The target is a putative transcriptional regulator from Waddlia chondrophila.

Target sequence: MTLKKKKDPILVDFAAKVRNMRHSIPLTQEQLAERAGFHVNYIGGIERAERNPSLTSLCSLSKALGCPLKELLPKI

Starting antibody Fv (heavy chain H: and light chain L:, each numbered sequentially; unprefixed residues are the target's): VH: EVQLLESGGGLVQPGGSLRLSCAASGFTFSKHRMSWVRQAPGKGLEWVSAIWPDSDSTYYADSVKGRFTISRDNSKNTLYLQMNSLRAEDTAVYYCAKSVRYGFRFDFWGQGTLVTVSS VL: DIQMTQSPSSLSASVGDRVTITCRASQSILKMLNWYQQKPGKAPKLLIYAASYLQSGVPSRFSGSGSGTDFTLTISSLQPEDFATYYCQQFESFPWTFGQGTKVEIK

Structure prediction before any mutation:
Amino acid sequence: MTLKKKKDPILVDFAAKVRNMRHSIPLTQEQLAERAGFHVNYIGGIERAERNPSLTSLCSLSKALGCPLKELLPKI
Amino acid sequence: EVQLLESGGGLVQPGGSLRLSCAASGFTFSKHRMSWVRQAPGKGLEWVSAIWPDSDSTYYADSVKGRFTISRDNSKNTLYLQMNSLRAEDTAVYYCAKSVRYGFRFDFWGQGTLVTVSS
Amino acid sequence: DIQMTQSPSSLSASVGDRVTITCRASQSILKMLNWYQQKPGKAPKLLIYAASYLQSGVPSRFSGSGSGTDFTLTISSLQPEDFATYYCQQFESFPWTFGQGTKVEIK
């Protein structure tokens, strides 16, 4: 048992795409949170791959980033 | 170096069809959003259509919806615009434009190809 | 659809002049606005992205400012190669839209 939990590769890939999109626009985490209707701590948690957002949260992020959800998700 | 080379422009009668192509090189085509932007003679720029890397996420200006179809072949590094039911107001130079990978800006443009819709 | 209105439509200026071009959006676009330069017979070139960020290779005499609905492109000291048409473009929502352009001519 490790002291540090290994993060799900799906969440790590998603977090990187969200962060890359946000930086390149650019938006601050606070600005993205406001556009998506989230608290800024939720955006921070997503970008650290610590949160597994619900389907409705994914749709809100997609809209706020102007990025089709399919492009944010990893290839399976 | 990035290159975008449009082709397929020409003279066509109203109601006709054309297919434009844009050959891309110098970047990873399959990871970049691509757009068509047109400019009528002596007029300003008009965004026409965009396509995301997944090839399924497509967007169109209202003036071309239902008549134009954007597509891409990532294995051939080629962007396409199928233009049907052409009208005189579609007369323009058509530019192929590359977005940066994660942002929303056109950092490289082709030389354009002229489409003339005239009787 | 978000309408983009540029002002003026054209202007005449001399080399060395400070030139200011404005762009107004019909609704807030935050800072989601790009500026392009187009010389006759050539494709457009990206100058400024996200209202105020200078594209790589663009001279520092170009600057952008603004947020919400009102945006400005400034050329601090006009050079002979700056005589061109300038377009703003919003990227807040589809359809993406351009302003009608501002032509900068030799006085």
């Amino acid at each position: 048992m490790t002291l540090k939990k290994k993060k799900d590769p799906i969440l790590v890939d998603f977090a990187a795409k969200v962060r890359n999109m946000r930086h390149s626009i650019p938006l601050t985490q606070e600005q993205l949170a406001e556009r998506a209707g989230f608290h800024v701590n939720y955006i921070g948690g997503i970008e650290r791959a610590e949160r597994n957002p619900s389907l409705t949260s994914l749709c809100s992020l997609s809209k706020a980033l102007g990025c089709p959800l399919k492009e944010l998700l990893p290839k399976i | 170096e990035v290159q975008l080379l449009e082709s397929g422009g020409g003279l066509v009668q109203p109601g006709g069809s054309l297919r434009l192509s844009c050959a891309a090189s110098g970047f990873t085509f399959s990871k970049h959003r691509m757009s068509w932007v047109r400019q009528a003679p002596g007029k300003g720029l008009e965004w026409v259509s965009a396509i995301w890397p997944d090839s399924d996420s497509t967007y169109y200006a209202d003036s071309v919806k239902g008549r134009f179809t954007i597509s891409r072949d990532n294995s051939k590094n080629t962007l396409y615009l199928q233009m049907n039911s052409l009208r005189a107001e579609d007369t323009a130079v058509y530019y192929c434009a590359k977005s940066v990978r994660y942002g929303f800006r056109f950092d490289f443009w082709g030389q354009g190809t002229l489409v003339t819709v005239s009787s | 659809d978000i309408q983009m209105t540029q002002s003026p439509s054209s202007l005449s200026a001399s080399v060395g002049d400070r030139v200011t071009i404005t762009c107004r959006a019909s609704q807030s676009i935050l800072k989601m606005l790009n500026w392009y330069q187009q010389k006759p017979g050539k494709a457009p070139k990206l100058l400024i992205y996200a209202a105020s960020y200078l594209q790589s290779g663009v001279p520092s005499r170009f600057s952008g400012s603004g947020s919400g609905t009102d945006f400005t492109l400034t050329i601090s000291s006009l050079q002979p190669e700056d005589f061109a048409t300038y377009y703003c473009q919003q990227f807040e929502s589809f359809p993406w839209t351009f302003g009608q352009g501002t032509k900068v001519e030799i006085k």

All structures and binding effects described here are predicted by computation, and none has been measured in a laboratory.

## Trial 1: H:Y102->R

With H:Y102->R, predicted binding drops relative to the starting design, our first template. The tyrosine, in CDR-H3, lies against N20 and M21 on a target helix. Arginine only grazes N20 and S24, and over in CDR-H2, H:P53 and H:D54 lose their hold on E71. A flexible, charged chain is probably a poor stand-in for a broad ring against methionine.

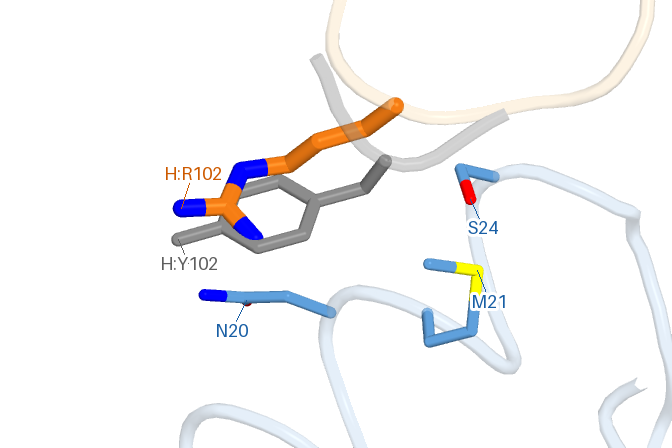
H:Y102->R near N20, M21 and S24, with the old side chain in gray, the new one in orange and target residues in blue. Only one of the repeated predictions is pictured each time, with dashes for its possible hydrogen bonds; the text goes by what most predictions agree on, which may be fewer bonds.

## Trial 2: H:R101->E

Carrying H:R101->E, the antibody is expected to bind about as well as the template. Neither side chain makes steady contact with the target, which may be why this CDR-H3 position tolerates a full charge reversal. Nearby, H:F104 picks up a contact with G66, but to no clear benefit, and the arginine stays.

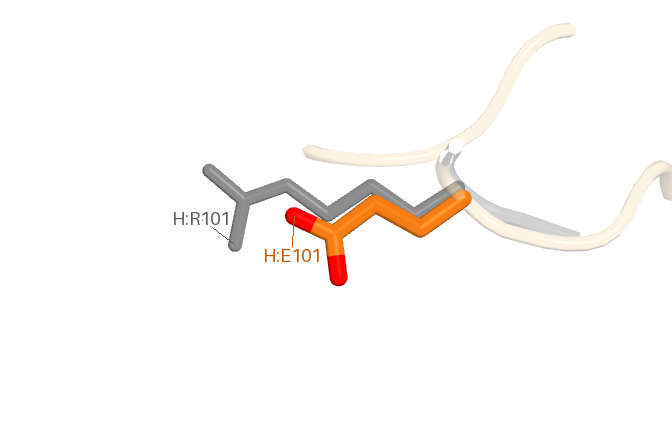
H:R101->E, with no target residue close enough to be drawn.

## Trial 3: H:F104->L

The H:F104->L variant shows a large loss in computed affinity. In the template, this CDR-H3 phenylalanine rests on M21 and I25. With leucine, the antibody cannot be placed reliably on the target, so there are no new contacts to inspect. Leucine is also hydrophobic, which suggests that the flat shape of the ring matters here.

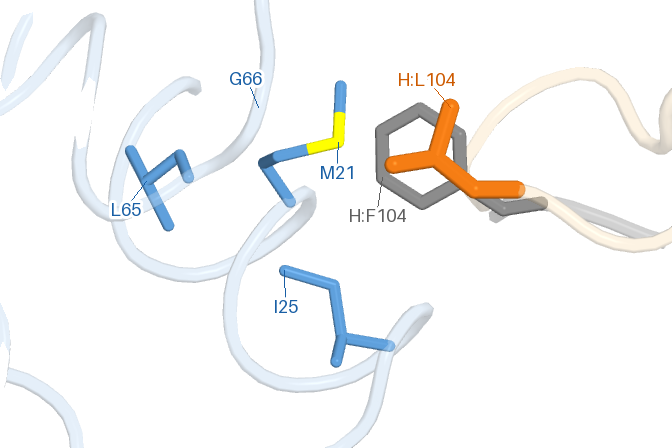
H:F104->L beside M21, I25, L65 and G66.

## Trial 4: L:Y53->G

Consider L:Y53->G, which lowers predicted affinity relative to the template. The CDR-L2 tyrosine sits against P26, a familiar pairing of an aromatic ring with proline. Glycine has no side chain to offer and loses the contact, while the hydrogen bond from H:R105 to the S24 backbone also disappears. Either loss could contribute.

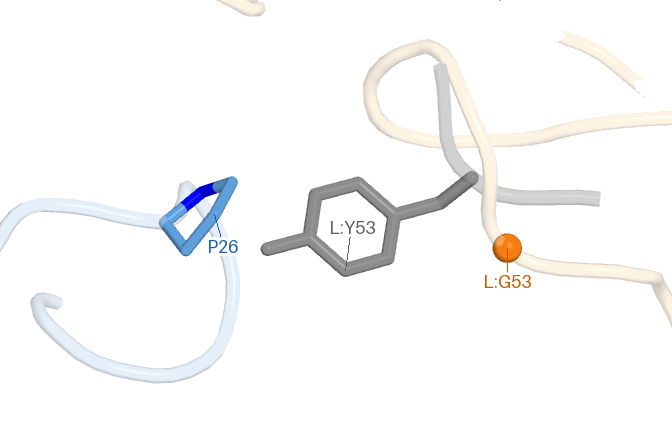
L:Y53->G next to P26.

## Trial 5: H:W52->H + H:D54->Y + H:Y102->L

Given H:W52->H + H:D54->Y + H:Y102->L, modelled binding falls sharply. In the template, H:W52 covers C67, P68 and E71, H:D54 touches K70 and forms a backbone hydrogen bond to E71, and H:Y102 lies on N20 and M21. The variant has no dependable binding pose. It shrinks two aromatic side chains and adds a bulky one, and the blame cannot be assigned to any one change.

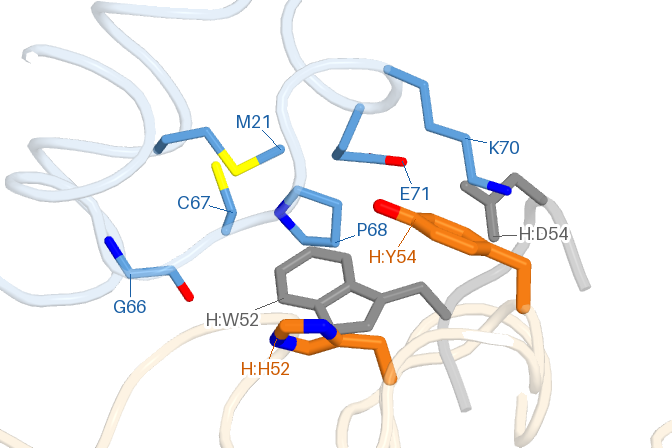
H:W52->H + H:D54->Y near M21, G66, C67, P68, K70 and E71.

## Trial 6: H:G103->E

With H:G103->E, the antibody is predicted to be a much weaker binder than the template. This CDR-H3 glycine hydrogen-bonds to S24 through its backbone, and replacing it leaves the binding pose uncertain. Glutamate has the same backbone groups, so the likelier trouble is that its side chain has no room, or that the loop needs a conformation that only glycine adopts easily.

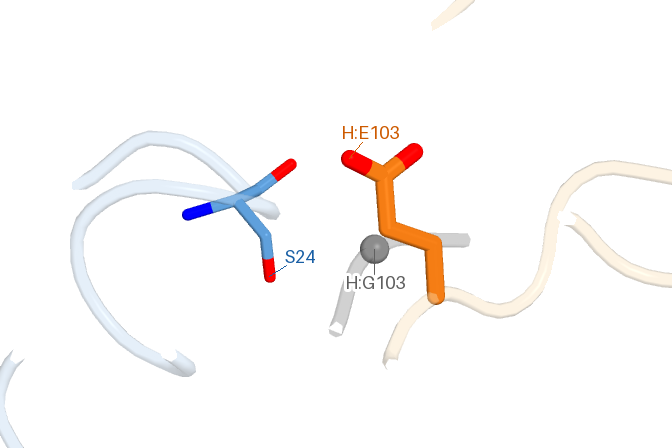
H:G103->E beside S24.

## Trial 7: H:W52->L

For H:W52->L, the prediction is a steep loss in affinity. The large CDR-H2 tryptophan spans C67, P68 and E71, and with leucine no convincing complex emerges. This time the position is changed alone, so the loss can be traced to it. A small, branched side chain probably cannot cover the stretch that the indole ring does.

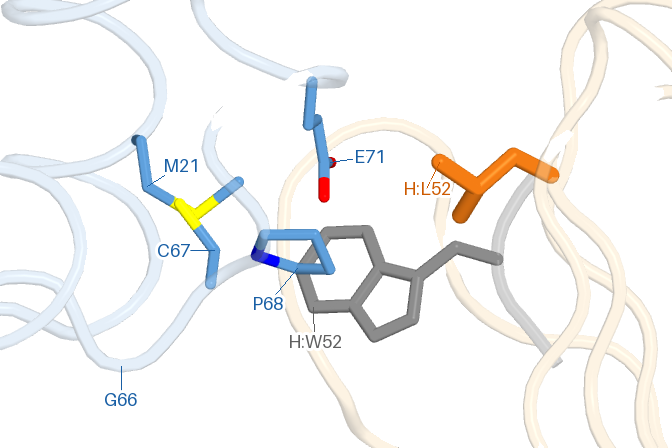
H:W52->L with M21, G66, C67, P68 and E71.

## Trial 8: H:F104->A

Take H:F104->A, which leaves computed affinity far below the template's. Alanine removes the ring that lies on M21 and I25, and the antibody again has no well-defined position on the target. Together with the leucine result, this suggests that a smaller aliphatic side chain cannot do the ring's job.

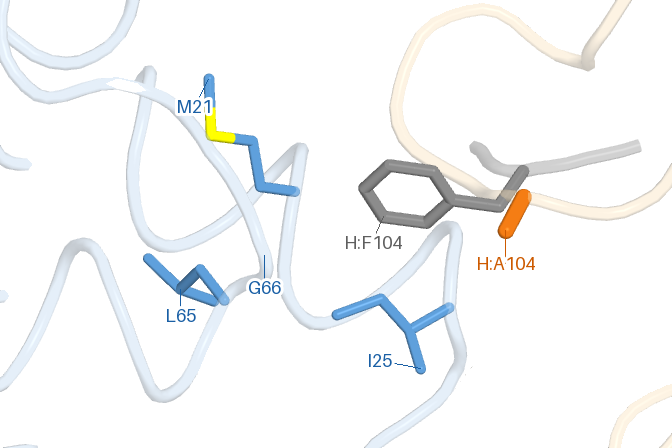
H:F104->A beside M21, I25, L65 and G66.

## Trial 9: H:D54->T

Given H:D54->T, predicted binding rises. The aspartate touches K70 and E71, which puts its negative charge next to a negative glutamate. Threonine gives up K70 but keeps the packing and backbone hydrogen bond with E71, and adds a side-chain hydrogen bond to it.

Around it, H:S57 gains a hydrogen bond to E71, H:D56 settles against K70 and H:W52 reaches G66, while H:P53 eases away from E71. Relief of the charge repulsion is a plausible reason for the gain. This variant becomes the template.

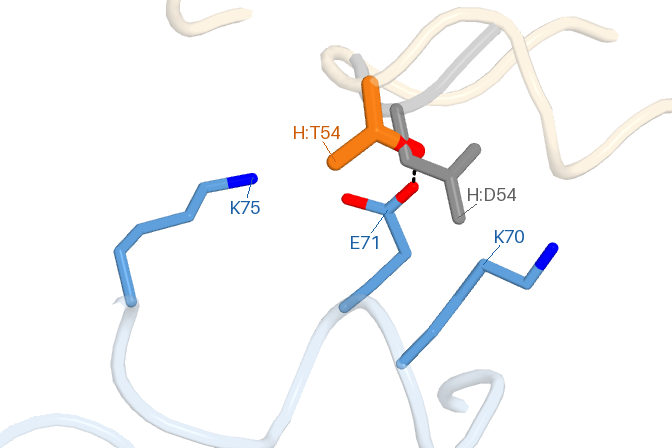
H:D54->T near K70, E71 and K75.

## Trial 10: H:P53->E + L:Y53->T + L:F91->G

Carrying H:P53->E + L:Y53->T + L:F91->G, the antibody is likely a far weaker binder than the template, according to the prediction. Beforehand, H:P53 only brushes E71, L:Y53 rests on P26 and L:F91 just reaches I25. Afterward, no pose can be trusted. Putting an acid back near E71 could hurt, as could stripping two rings from the light chain, but this trial cannot separate the effects.

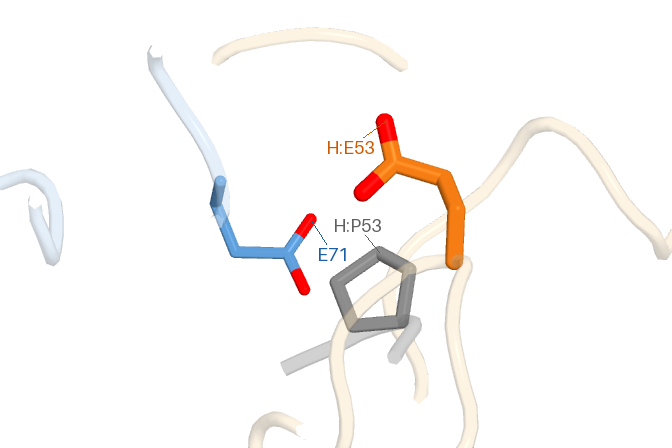
H:P53->E next to E71.

## Trial 11: H:P53->K

The H:P53->K variant suffers a large loss in modelled affinity. A lysine near E71 looks like a chance for a salt bridge, yet the prediction yields no settled complex. The proline hardly touches the target, so its contacts do not explain the result. Its rigid backbone may instead hold CDR-H2 in shape for its neighbors.

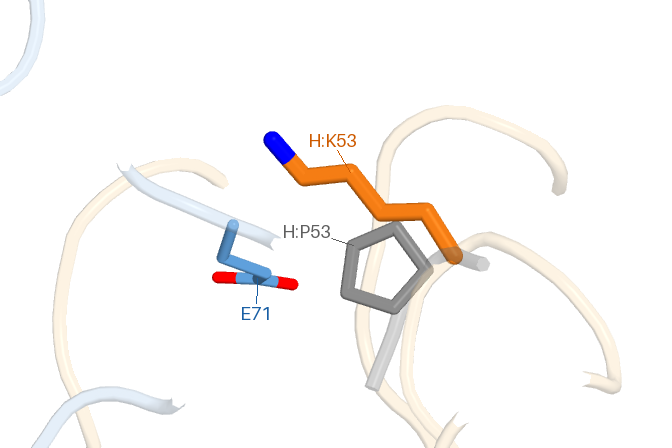
H:P53->K next to E71.

## Trial 12: H:P53->R + H:Y102->L + L:A50->I

Consider H:P53->R + H:Y102->L + L:A50->I, which greatly lowers expected affinity. These substitutions replace the proline near E71, remove the ring on N20 and M21, and enlarge the small CDR-L2 side chain against P26. The resulting pose is too uncertain to read. Both heavy-chain positions have already proved sensitive to other substitutions, so little can be concluded about L:A50.

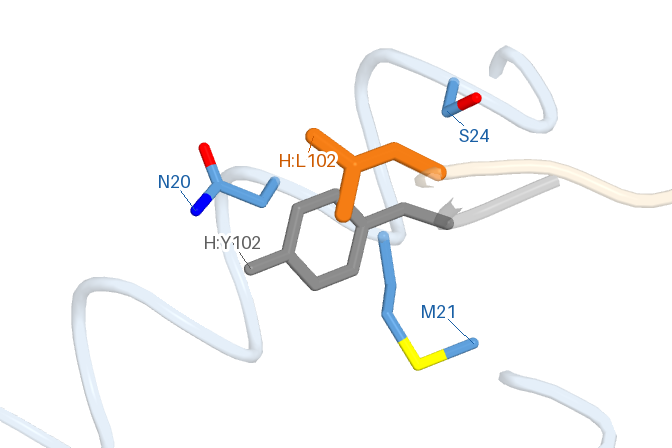
H:Y102->L near N20, M21 and S24, with the variant laid onto the earlier design's pose.

## Trial 13: H:T54->G + H:F104->H + L:Y53->N

With H:T54->G + H:F104->H + L:Y53->N, computed binding improves. H:G54 retains only the backbone hydrogen bond to E71. H:H104 gives up the phenylalanine's contact with M21, stays against I25 and G66, and adds a hydrogen bond to the backbone of the target's L65. L:N53 only skims P26, where the tyrosine sat firmly. Elsewhere, H:W52 loses G66 and C67, and the acidic H:D56 comes close to E71.

Histidine offers an appealing explanation, since it keeps a flat ring and adds a polar nitrogen. None of these substitutions is tested alone, however, so the credit belongs to the set. All three enter the template.

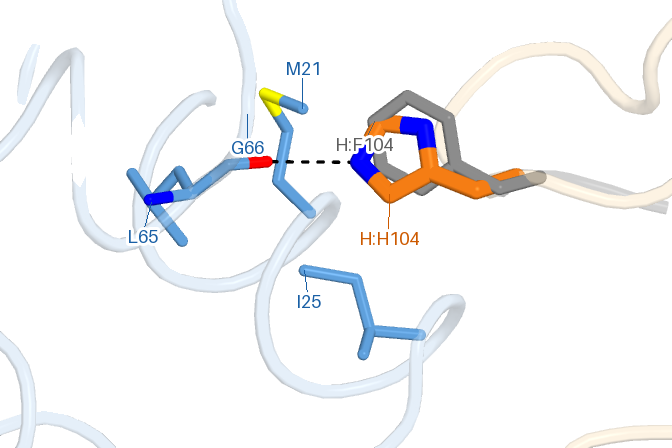
H:F104->H among M21, I25, L65 and G66.

## Trial 14: H:W52->Q + H:S57->R + H:H104->D

Carrying H:W52->Q + H:S57->R + H:H104->D, the antibody is predicted to bind much more weakly than the template. The tryptophan and serine both lie on P68 and E71, with the serine also hydrogen-bonding to E71, while the histidine sits at I25, L65 and G66. The variant finds no reliable pose. Losing both rings and putting a charge beside I25 are plausible causes, though their shares are unknown.

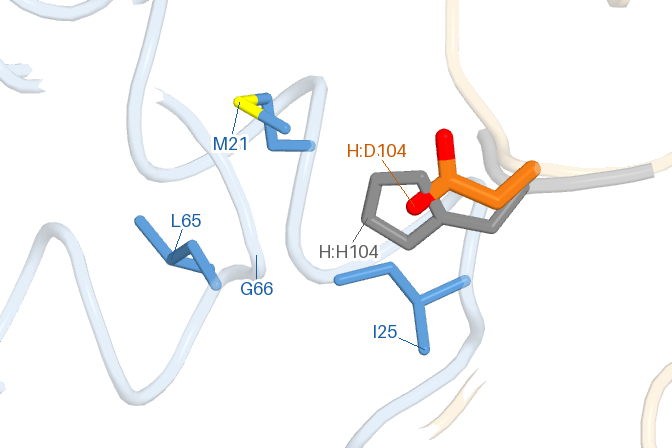
H:H104->D near M21, I25, L65 and G66, with the variant laid onto the earlier design's pose.

## Trial 15: H:H104->W

For H:H104->W, the computed result is a large loss in affinity. Tryptophan keeps I25 and G66 and regains M21, and L:F91 now packs against I25. However, the hydrogen bond to the L65 backbone is gone, and H:Y102 loses a contact with K17.

The missing bond may be only part of the story, since phenylalanine also lacks it and supports a well-defined complex. The double ring may be too large for this spot, despite the extra surface it touches.

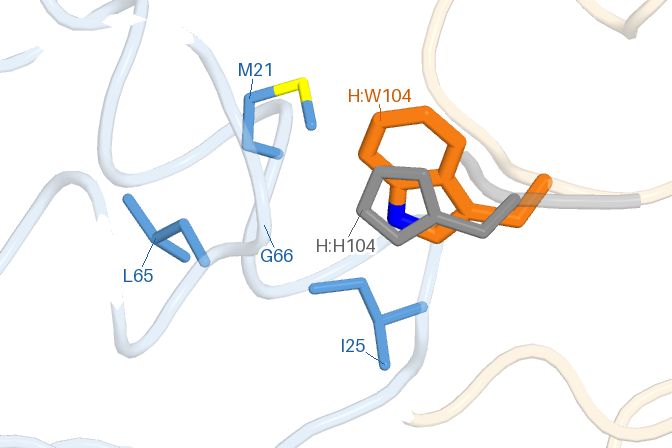
H:H104->W among M21, I25, L65 and G66.

## Trial 16: L:L30->W

Take L:L30->W, which raises predicted affinity above the template's. The CDR-L1 leucine touches only R35, whereas tryptophan extends across both E34 and R35. Next door, L:K31 gains a hydrogen bond to the P26 backbone and L:M32 packs against I25.

An indole ring suits the long side chains of glutamate and arginine, and this broader coverage, along with the neighbors' new contacts, probably accounts for the gain. The substitution joins the template.

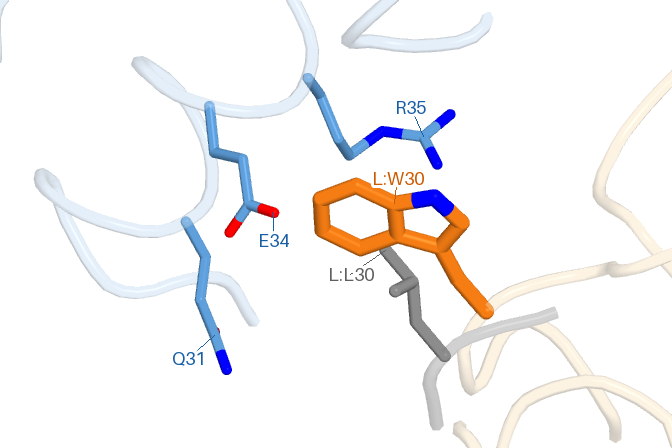
L:L30->W beside Q31, E34 and R35.

## Trial 17: H:Y59->W

Given H:Y59->W, modelled binding stays about level. The CDR-H2 tyrosine lies against P68, while tryptophan makes no lasting contact with the target. In CDR-H3, H:R101 gains a backbone hydrogen bond to S24. The changes may offset each other, or the contact with P68 may matter little from this position. The template keeps its tyrosine.

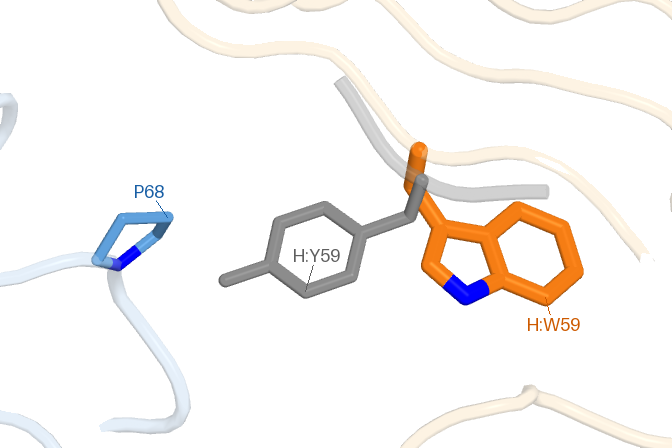
H:Y59->W next to P68.

## The resulting design

The best design is the template from trial 16, which differs from the start by H:D54->G + H:F104->H + L:L30->W + L:Y53->N. It is predicted to bind far better than the starting antibody, and its interface is modelled with confidence.

Final sequence: VH: EVQLLESGGGLVQPGGSLRLSCAASGFTFSKHRMSWVRQAPGKGLEWVSAIWPGSDSTYYADSVKGRFTISRDNSKNTLYLQMNSLRAEDTAVYYCAKSVRYGHRFDFWGQGTLVTVSS VL: DIQMTQSPSSLSASVGDRVTITCRASQSIWKMLNWYQQKPGKAPKLLIYAASNLQSGVPSRFSGSGSGTDFTLTISSLQPEDFATYYCQQFESFPWTFGQGTKVEIK

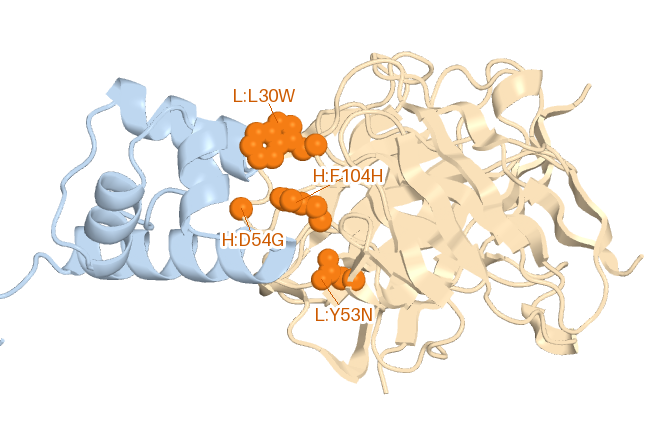
The final complex, with the target in pale blue, the binder in pale orange and the side chains that differ from the start as orange spheres.

## What this target wants

Around C67, P68, K70 and E71, the predictions favor a broad ring at H:52, where tryptophan outperforms leucine, and proline at H:53. H:54 does best small and uncharged, keeping its backbone hydrogen bond to E71. H:S57 adds a hydrogen bond to that glutamate, and H:D56 forms a salt bridge with K70.

Along the helix from K17 to I25, they favor tyrosine at H:102 and glycine at H:103, with H:G103 and H:R105 both hydrogen-bonding to S24. H:104 appears to need a single flat ring against I25. Phenylalanine serves, and the best design has histidine, which also bonds to the L65 backbone.

On the light-chain side, the predictions favor tryptophan at L:30 over E34 and R35. It is accompanied by L:M32 on I25, L27 and R35, a salt bridge from L:E92 to R35, and L:K31 and L:Y49 at P26.

The changes to avoid, by these predictions, are an acid at H:54, glycine at L:53, long charged side chains at H:53, H:102 or H:103, and an aliphatic or oversized side chain at H:104. Added bulk is favored only where there seems to be room for it: tryptophan helps at L:30, makes no clear difference at H:59 and costs heavily at H:104.